User: A tryptophan on a β-strand is the landmark of this site on the target, the [ribosomal protein bS18]-alanine N-acetyltransferase from Desulfurobacteriaceae.

Target: MQSLKLEELSEKHIPDVVKLEKELFNRPYSERTLRKELELPFSFGFVAEKNGEFAGYCLFWIVGDSCEIHRIGVKRVLQGKGIGKLLLKKTLEFCREKGVSEIFLEVSEKNERAISLYRTFGFKDFNRREKYYGNEGALLMKLNIGGKNA

Starting 67-residue minibinder: MTQYEKFLKWAKENEKELKKFINSSKLKEFLEEIVEIAKKYPNGTPSFYMKEWLIKKGILPEFPFEP

How do they meet?

Model: That tryptophan, target W61, forms a hydrophobic patch with target F42 and V63. The binder's first and third helices cover it, while its tail reaches target R27, Y132 and Y133. All structures and binding changes here are computed predictions, with no measurement to confirm them.

User: The first candidate is F21E/P46N/F65L. Binder F21 touches target L40, P41 and F42, binder P46 meets target V63 and G64, and binder F65 meets target E106 and Y133. Is predicted binding tighter or looser?

Model: Looser, with no reliable pose. Putting polar groups on hydrophobic surface may contribute, but the substitutions cannot be separated.

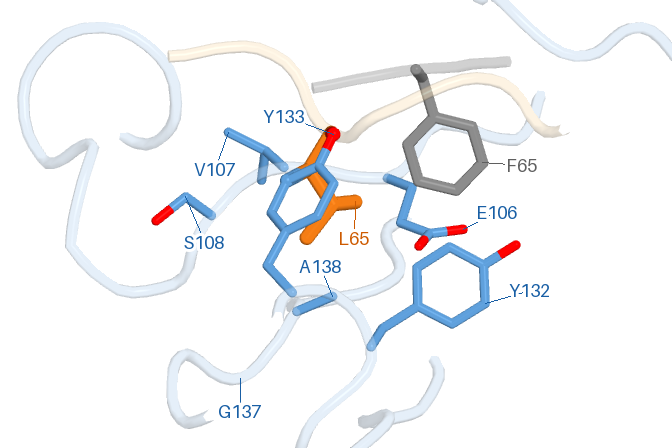
F65L near target E106, Y132 and Y133, with the old side chain gray, the new one orange and target residues blue. Only one of the repeated predictions is pictured each time, with dashes for its possible hydrogen bonds; some don't hold up in repeat predictions, and the text doesn't count them.

User: In W10R/F21Y/S47M, binder W10 covers target F42, V63 and G64, F21 lies beside it, and S47 hydrogen-bonds to target S66. Is stronger engagement expected?

Model: No, far weaker, and the pose is uncertain. Arginine probably suits the hydrophobic patch poorly, and methionine lacks serine's hydroxyl.

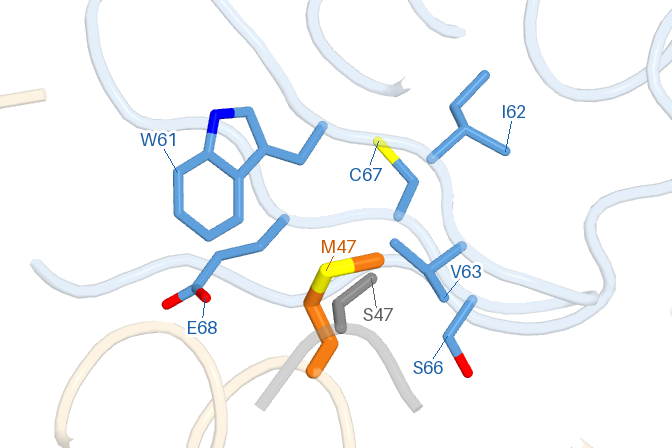
S47M near target W61, S66 and E68.

User: In the binder's tail, E62 has no steady partner, F63 touches target R27 and Y132, and P67 grazes target F25, N111 and their surroundings. What happens with E62D/F63I/P67Q?

Model: Predicted binding improves, making this the running best. Binder D62 brushes target R27, I63 rests on target R27 and Y29, and Q67 forms a backbone hydrogen bond to target N111. Losing proline may free the tail to settle, though no substitution is isolated.

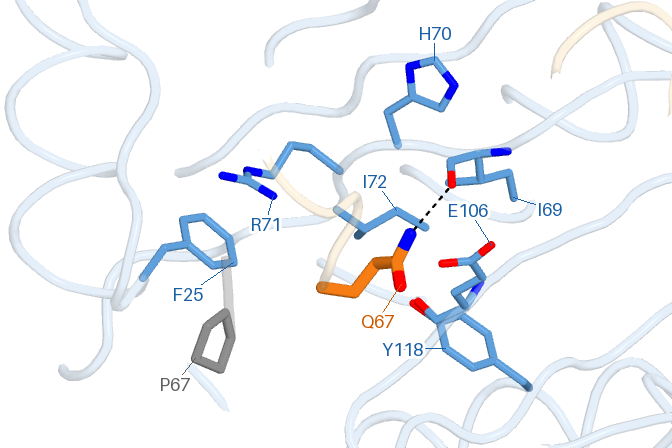
P67Q near target H70, E106 and Y118, with the old binder laid onto the new pose.

User: Binder I59 grazes target K36, P64 lies against target Y132 and Y133, and Q67 bonds to target N111. Describe the predicted affinity with I59Q/P64I/Q67W.

Model: It falls. Binder Q59 still grazes target K36, but I64 trades the tyrosines for target R27, and W67 finds no lasting partner. The tail probably loses its anchoring.

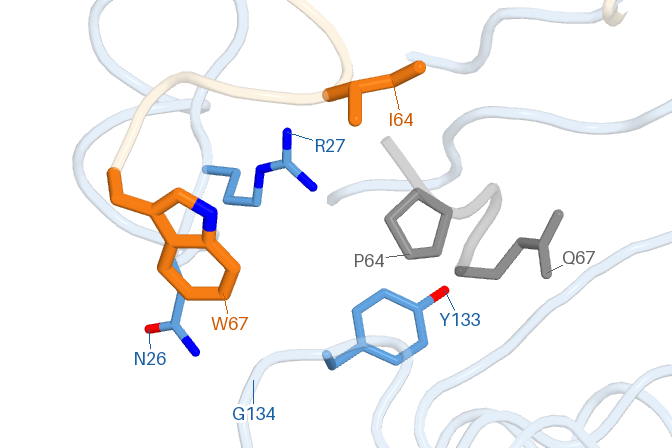
Q67W and P64I near target R27 and Y133, with the old binder laid onto the new pose.

User: Binder S47 now touches target E68, L54 covers target F42 and W61, and E66 pairs backbones with target H70. Does S47T/L54A/E66D bind more tightly or loosely in the model?

Model: Neither; it binds about as well, so the running best stays. Binder T47 meets target W61 and V63 and bonds to target S66, A54 hardly reaches target W61, and D66 touches target F25 and Y133. Gains and losses may cancel.

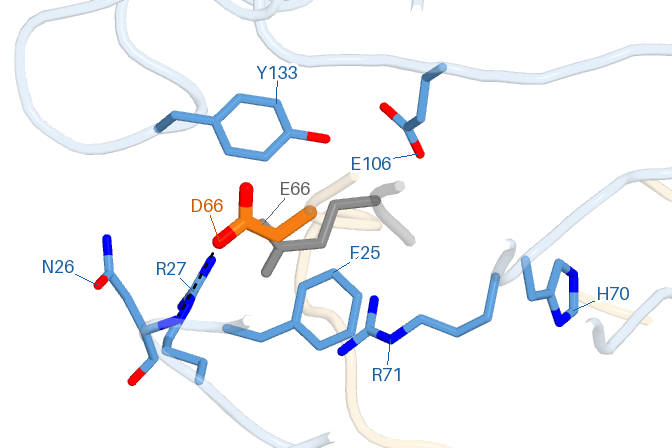
E66D near target F25, H70 and Y133.

User: Will W10L/F65W/Q67D engage more strongly? Binder W10 covers the hydrophobic patch, F65 now rests on target E68 and H70, and Q67 bonds to target N111.

Model: No, far less strongly by prediction, with no trustworthy pose. Reduced cover on the patch, crowding in the tail or added negative charge could each contribute.

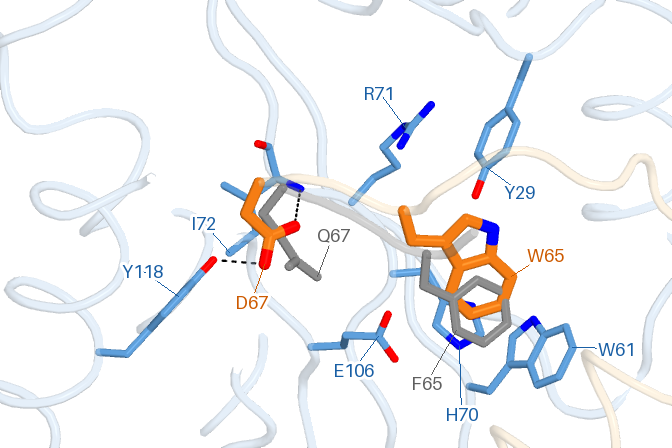
Q67D and F65W near target H70, E106 and Y118.

User: Binder I22, in the first helix, has no steady target contact. What happens with I22L?

Model: Predicted binding stays level, and the substitution is not kept. Leucine also stays clear of the target, so this conservative swap probably matters little.

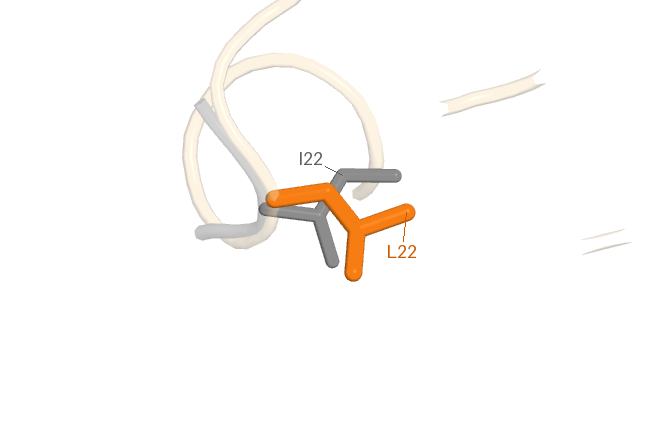
I22L, with no target residue close enough to draw.

User: Binder W10 covers the patch, F21 touches target L40 and P41, V35 has no partner, and Q67 bonds to target N111. Describe the predicted affinity with W10D/F21Y/V35E/Q67A.

Model: It falls. Binder Y21 keeps its contacts, E35 makes none, and A67 pairs backbones with target E106. However, binder D10 loses target F42 and V63 and sits near the like charge of target D65, a plausible cost.

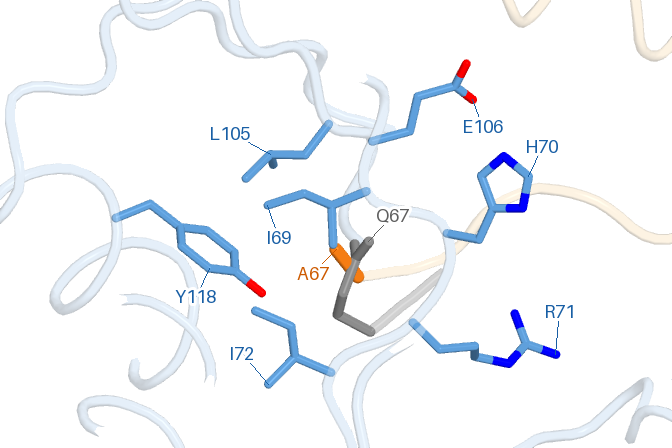
Q67A near target L105, E106 and Y118.

User: Binder K6 forms a salt bridge with target D65, D62 brushes target R27, and F65 rests on target E68 and H70. Is K6D/D62T/F65A predicted to bind more tightly or loosely?

Model: Far more loosely, with no dependable pose. Aspartate presumably turns the salt bridge into repulsion, while alanine removes an aromatic ring from the tail.

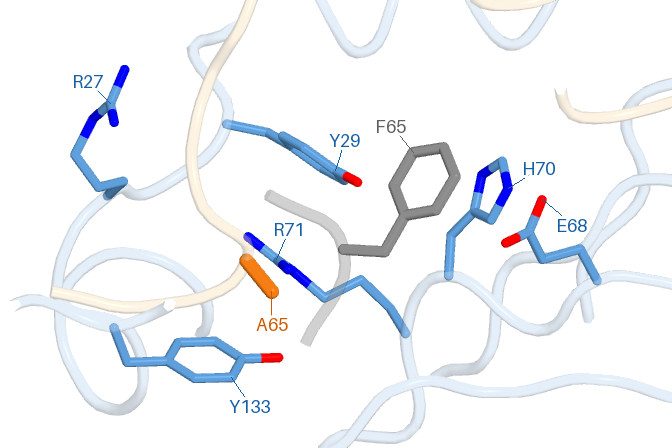
F65A near target E68 and H70, with the variant laid onto the earlier design's pose.

User: Will Q67A alone, replacing the binder glutamine that bonds to target N111, strengthen engagement?

Model: Yes, by prediction, and it becomes the running best. Binder A67 nestles against target L105 and Y118, and its backbone hydrogen-bonds to Y118 and to the backbone of target E106. A small side chain probably lets the tail approach that strand. The earlier loss with alanine here therefore likely comes from the accompanying substitutions.

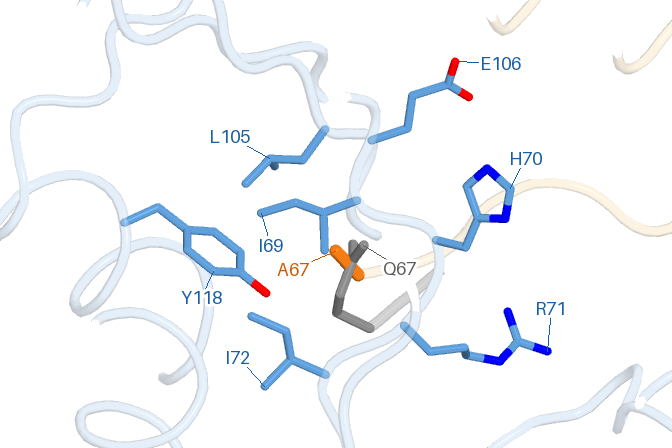
Q67A near target L105, E106 and Y118.

User: Binder T45 touches target F104, P46 target V63, K51 target W61, and I59 grazes target K36. What happens with T45Y/P46S/K51T/I59D?

Model: Predicted binding deteriorates. Binder Y45 and T51 gain hydrogen bonds to target E68, S46 gains one to target S66, and D59 still grazes target K36. These contacts don't explain the loss.

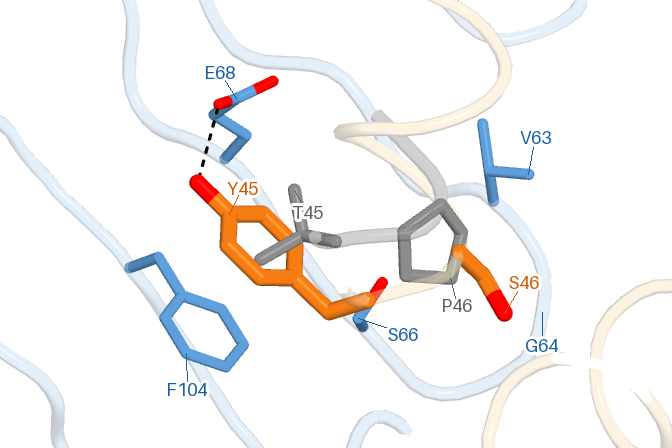
T45Y and P46S near target V63, S66, E68 and F104.

User: Binder L54 covers target F42 and W61, P61 touches target T33, and E66 meets target F25, H70 and Y133. Describe the predicted affinity with L54Y/P61Q/E66N.

Model: It falls. Binder Q61 bonds to target S30 and T33, but Y54 leaves target W61 for L40, and N66 loses target Y133. The new polar bonds may not repay the lost aromatic contacts.

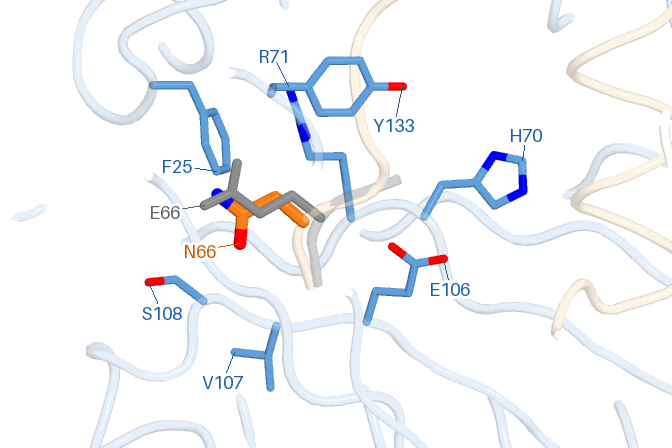
E66N near target F25, H70 and Y133.

User: Binder P46, at the start of the third helix, touches target V63. Does P46I bind more tightly or loosely in the model?

Model: More loosely. Isoleucine still meets target V63, but binder K6, F7 and W10 lose contact with target D65, V63 and F42, respectively. Proline may set the local shape that keeps the first helix seated.

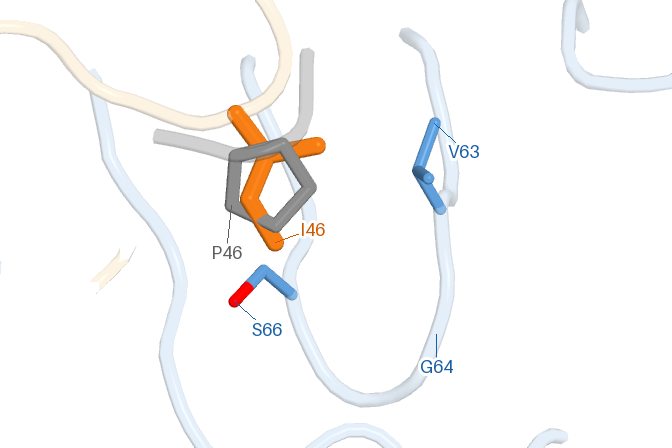
P46I near target V63, G64 and S66.

User: Binder F7 touches target V63, I59 grazes target K36, and P64 lies against target Y132 and Y133. Is F7Q/I59V/P64L expected to engage more strongly?

Model: No, far less strongly. Binder V59 changes little and L64 adds backbone bonds to target Y29 and R71, but Q7 hardly reaches target V63 and A67 loses its bond to target Y118. Weaker hydrophobic cover and a shifted tail are plausible causes.

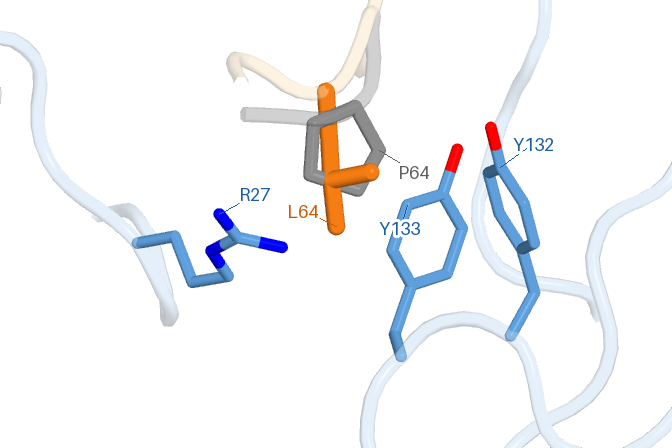
P64L near target R27, Y132 and Y133.

User: Binder K6 pairs with target D65, I59 grazes target K36, P61 touches target T33, and P64 meets the two target tyrosines. What happens with K6V/I59A/P61K/P64A?

Model: Predicted binding deteriorates sharply. Binder A59 still grazes target K36, but V6 cannot form the salt bridge, K61 has no steady partner, and A64 exchanges the tyrosines for a backbone bond to target Y29. Removing both prolines may also loosen the tail.

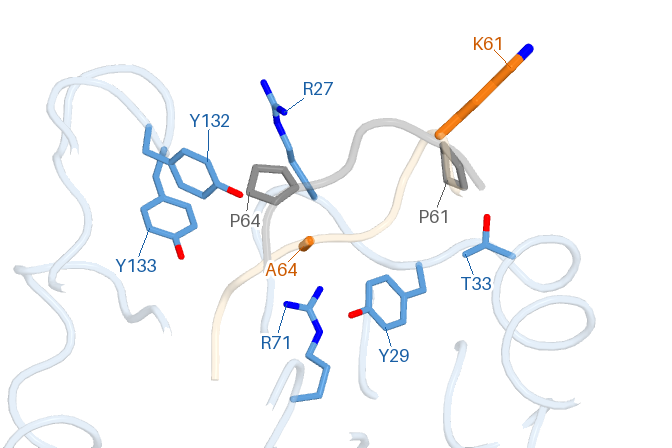
P64A and P61K near target Y29, T33, Y132 and Y133.

User: Binder S47 touches target E68. Describe the predicted affinity with S47Y.

Model: It falls, although tyrosine reaches target W61 and V63 and bonds to target S66 and E68. Binder D62 loses its backbone bond to target R27. Space here is probably limited, consistent with threonine appearing in a level candidate and methionine in a much weaker one.

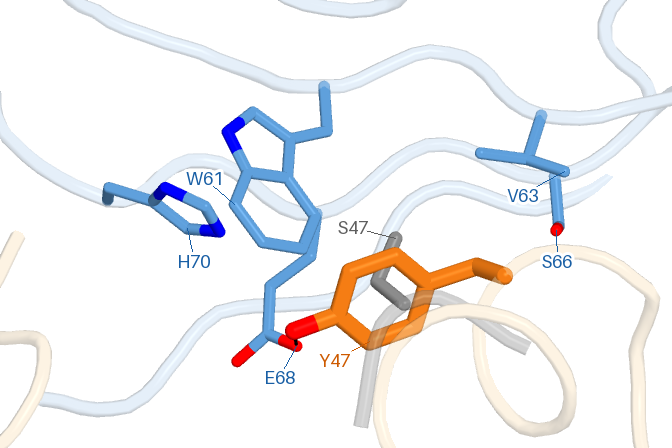
S47Y near target W61, V63, S66 and E68.

User: Binder E17 touches target P41, P61 target T33, and F65 target E68, H70 and Y133. Is E17R/P61F/F65Y predicted to bind more tightly or loosely?

Model: More loosely. Binder R17 adds a bond to the backbone of target P41 and Y65 keeps its partners, but F61 loses target T33 and D62 its bond to target R27. Losing proline may unsettle this stretch.

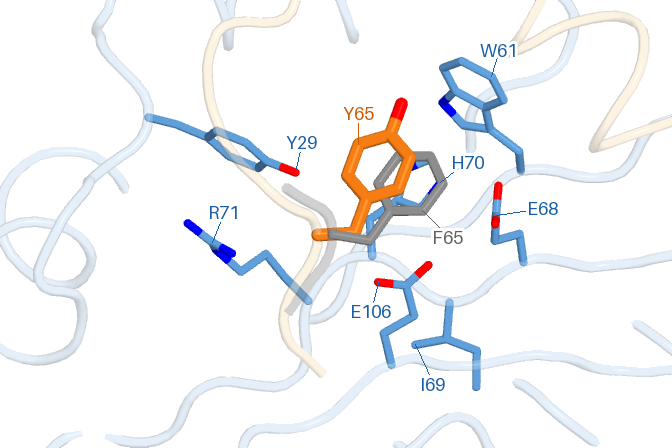
F65Y near target Y29, E68 and H70.

User: Binder E15, L27, V35 and Y41 all lack steady target contacts. Will E15S/L27F/V35K/Y41M strengthen engagement?

Model: Yes, by prediction, and all are carried forward. None of the new residues holds the target, though binder L18 now meets target F42. The helices may sit slightly differently, but the contacts say little about why.

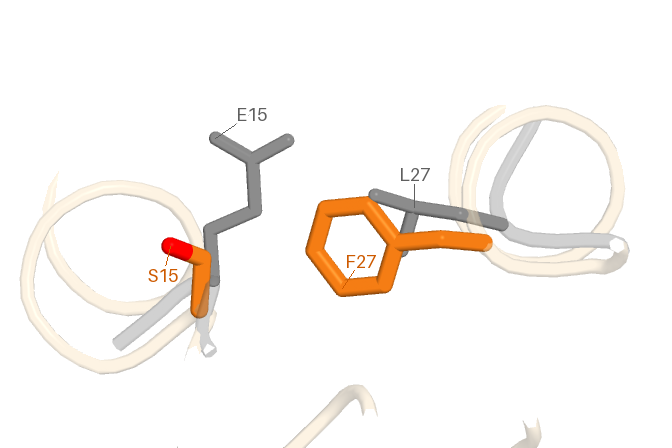
E15S and L27F, with no target residue close enough to draw.

User: Which design is best overall, and what does this target want?

Model: That last candidate, which has a confident modelled interface and is predicted to bind far better than the start. It carries E15S/L27F/V35K/Y41M/E62D/F63I/P67A.

Final binder: MTQYEKFLKWAKENSKELKKFINSSKFKEFLEEIKEIAKKMPNGTPSFYMKEWLIKKGILPDIPFEA

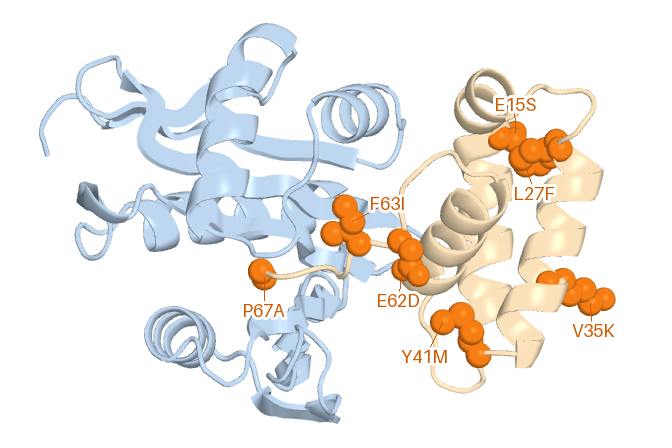
The final complex, with the target pale blue, the binder pale orange and side chains that differ from the start as orange spheres.

The predictions favor hydrophobic cover over target L40, P41, F42, W61 and V63, supplied by binder F7, W10, L18, F21, M50 and L54, with a positive residue at binder position 6 facing target D65. In the third helix, they favor proline at 46 and a small residue at 47.

In the tail, they favor binder P61 against target T33, I63 against target R27 and Y29, P64 against target Y132 and Y133, and F65 against target E68 and H70. The backbones of binder residues 66 and 67 pair with target H70 and E106, with a small alanine at 67.

They disfavor acidic residues near target D65, polar replacements on the hydrophobic patch, bulk at binder position 47 and loss of the prolines at 46, 61 and 64. The evidence is firmest for binder positions 46, 47 and 67, where single substitutions isolate the effect.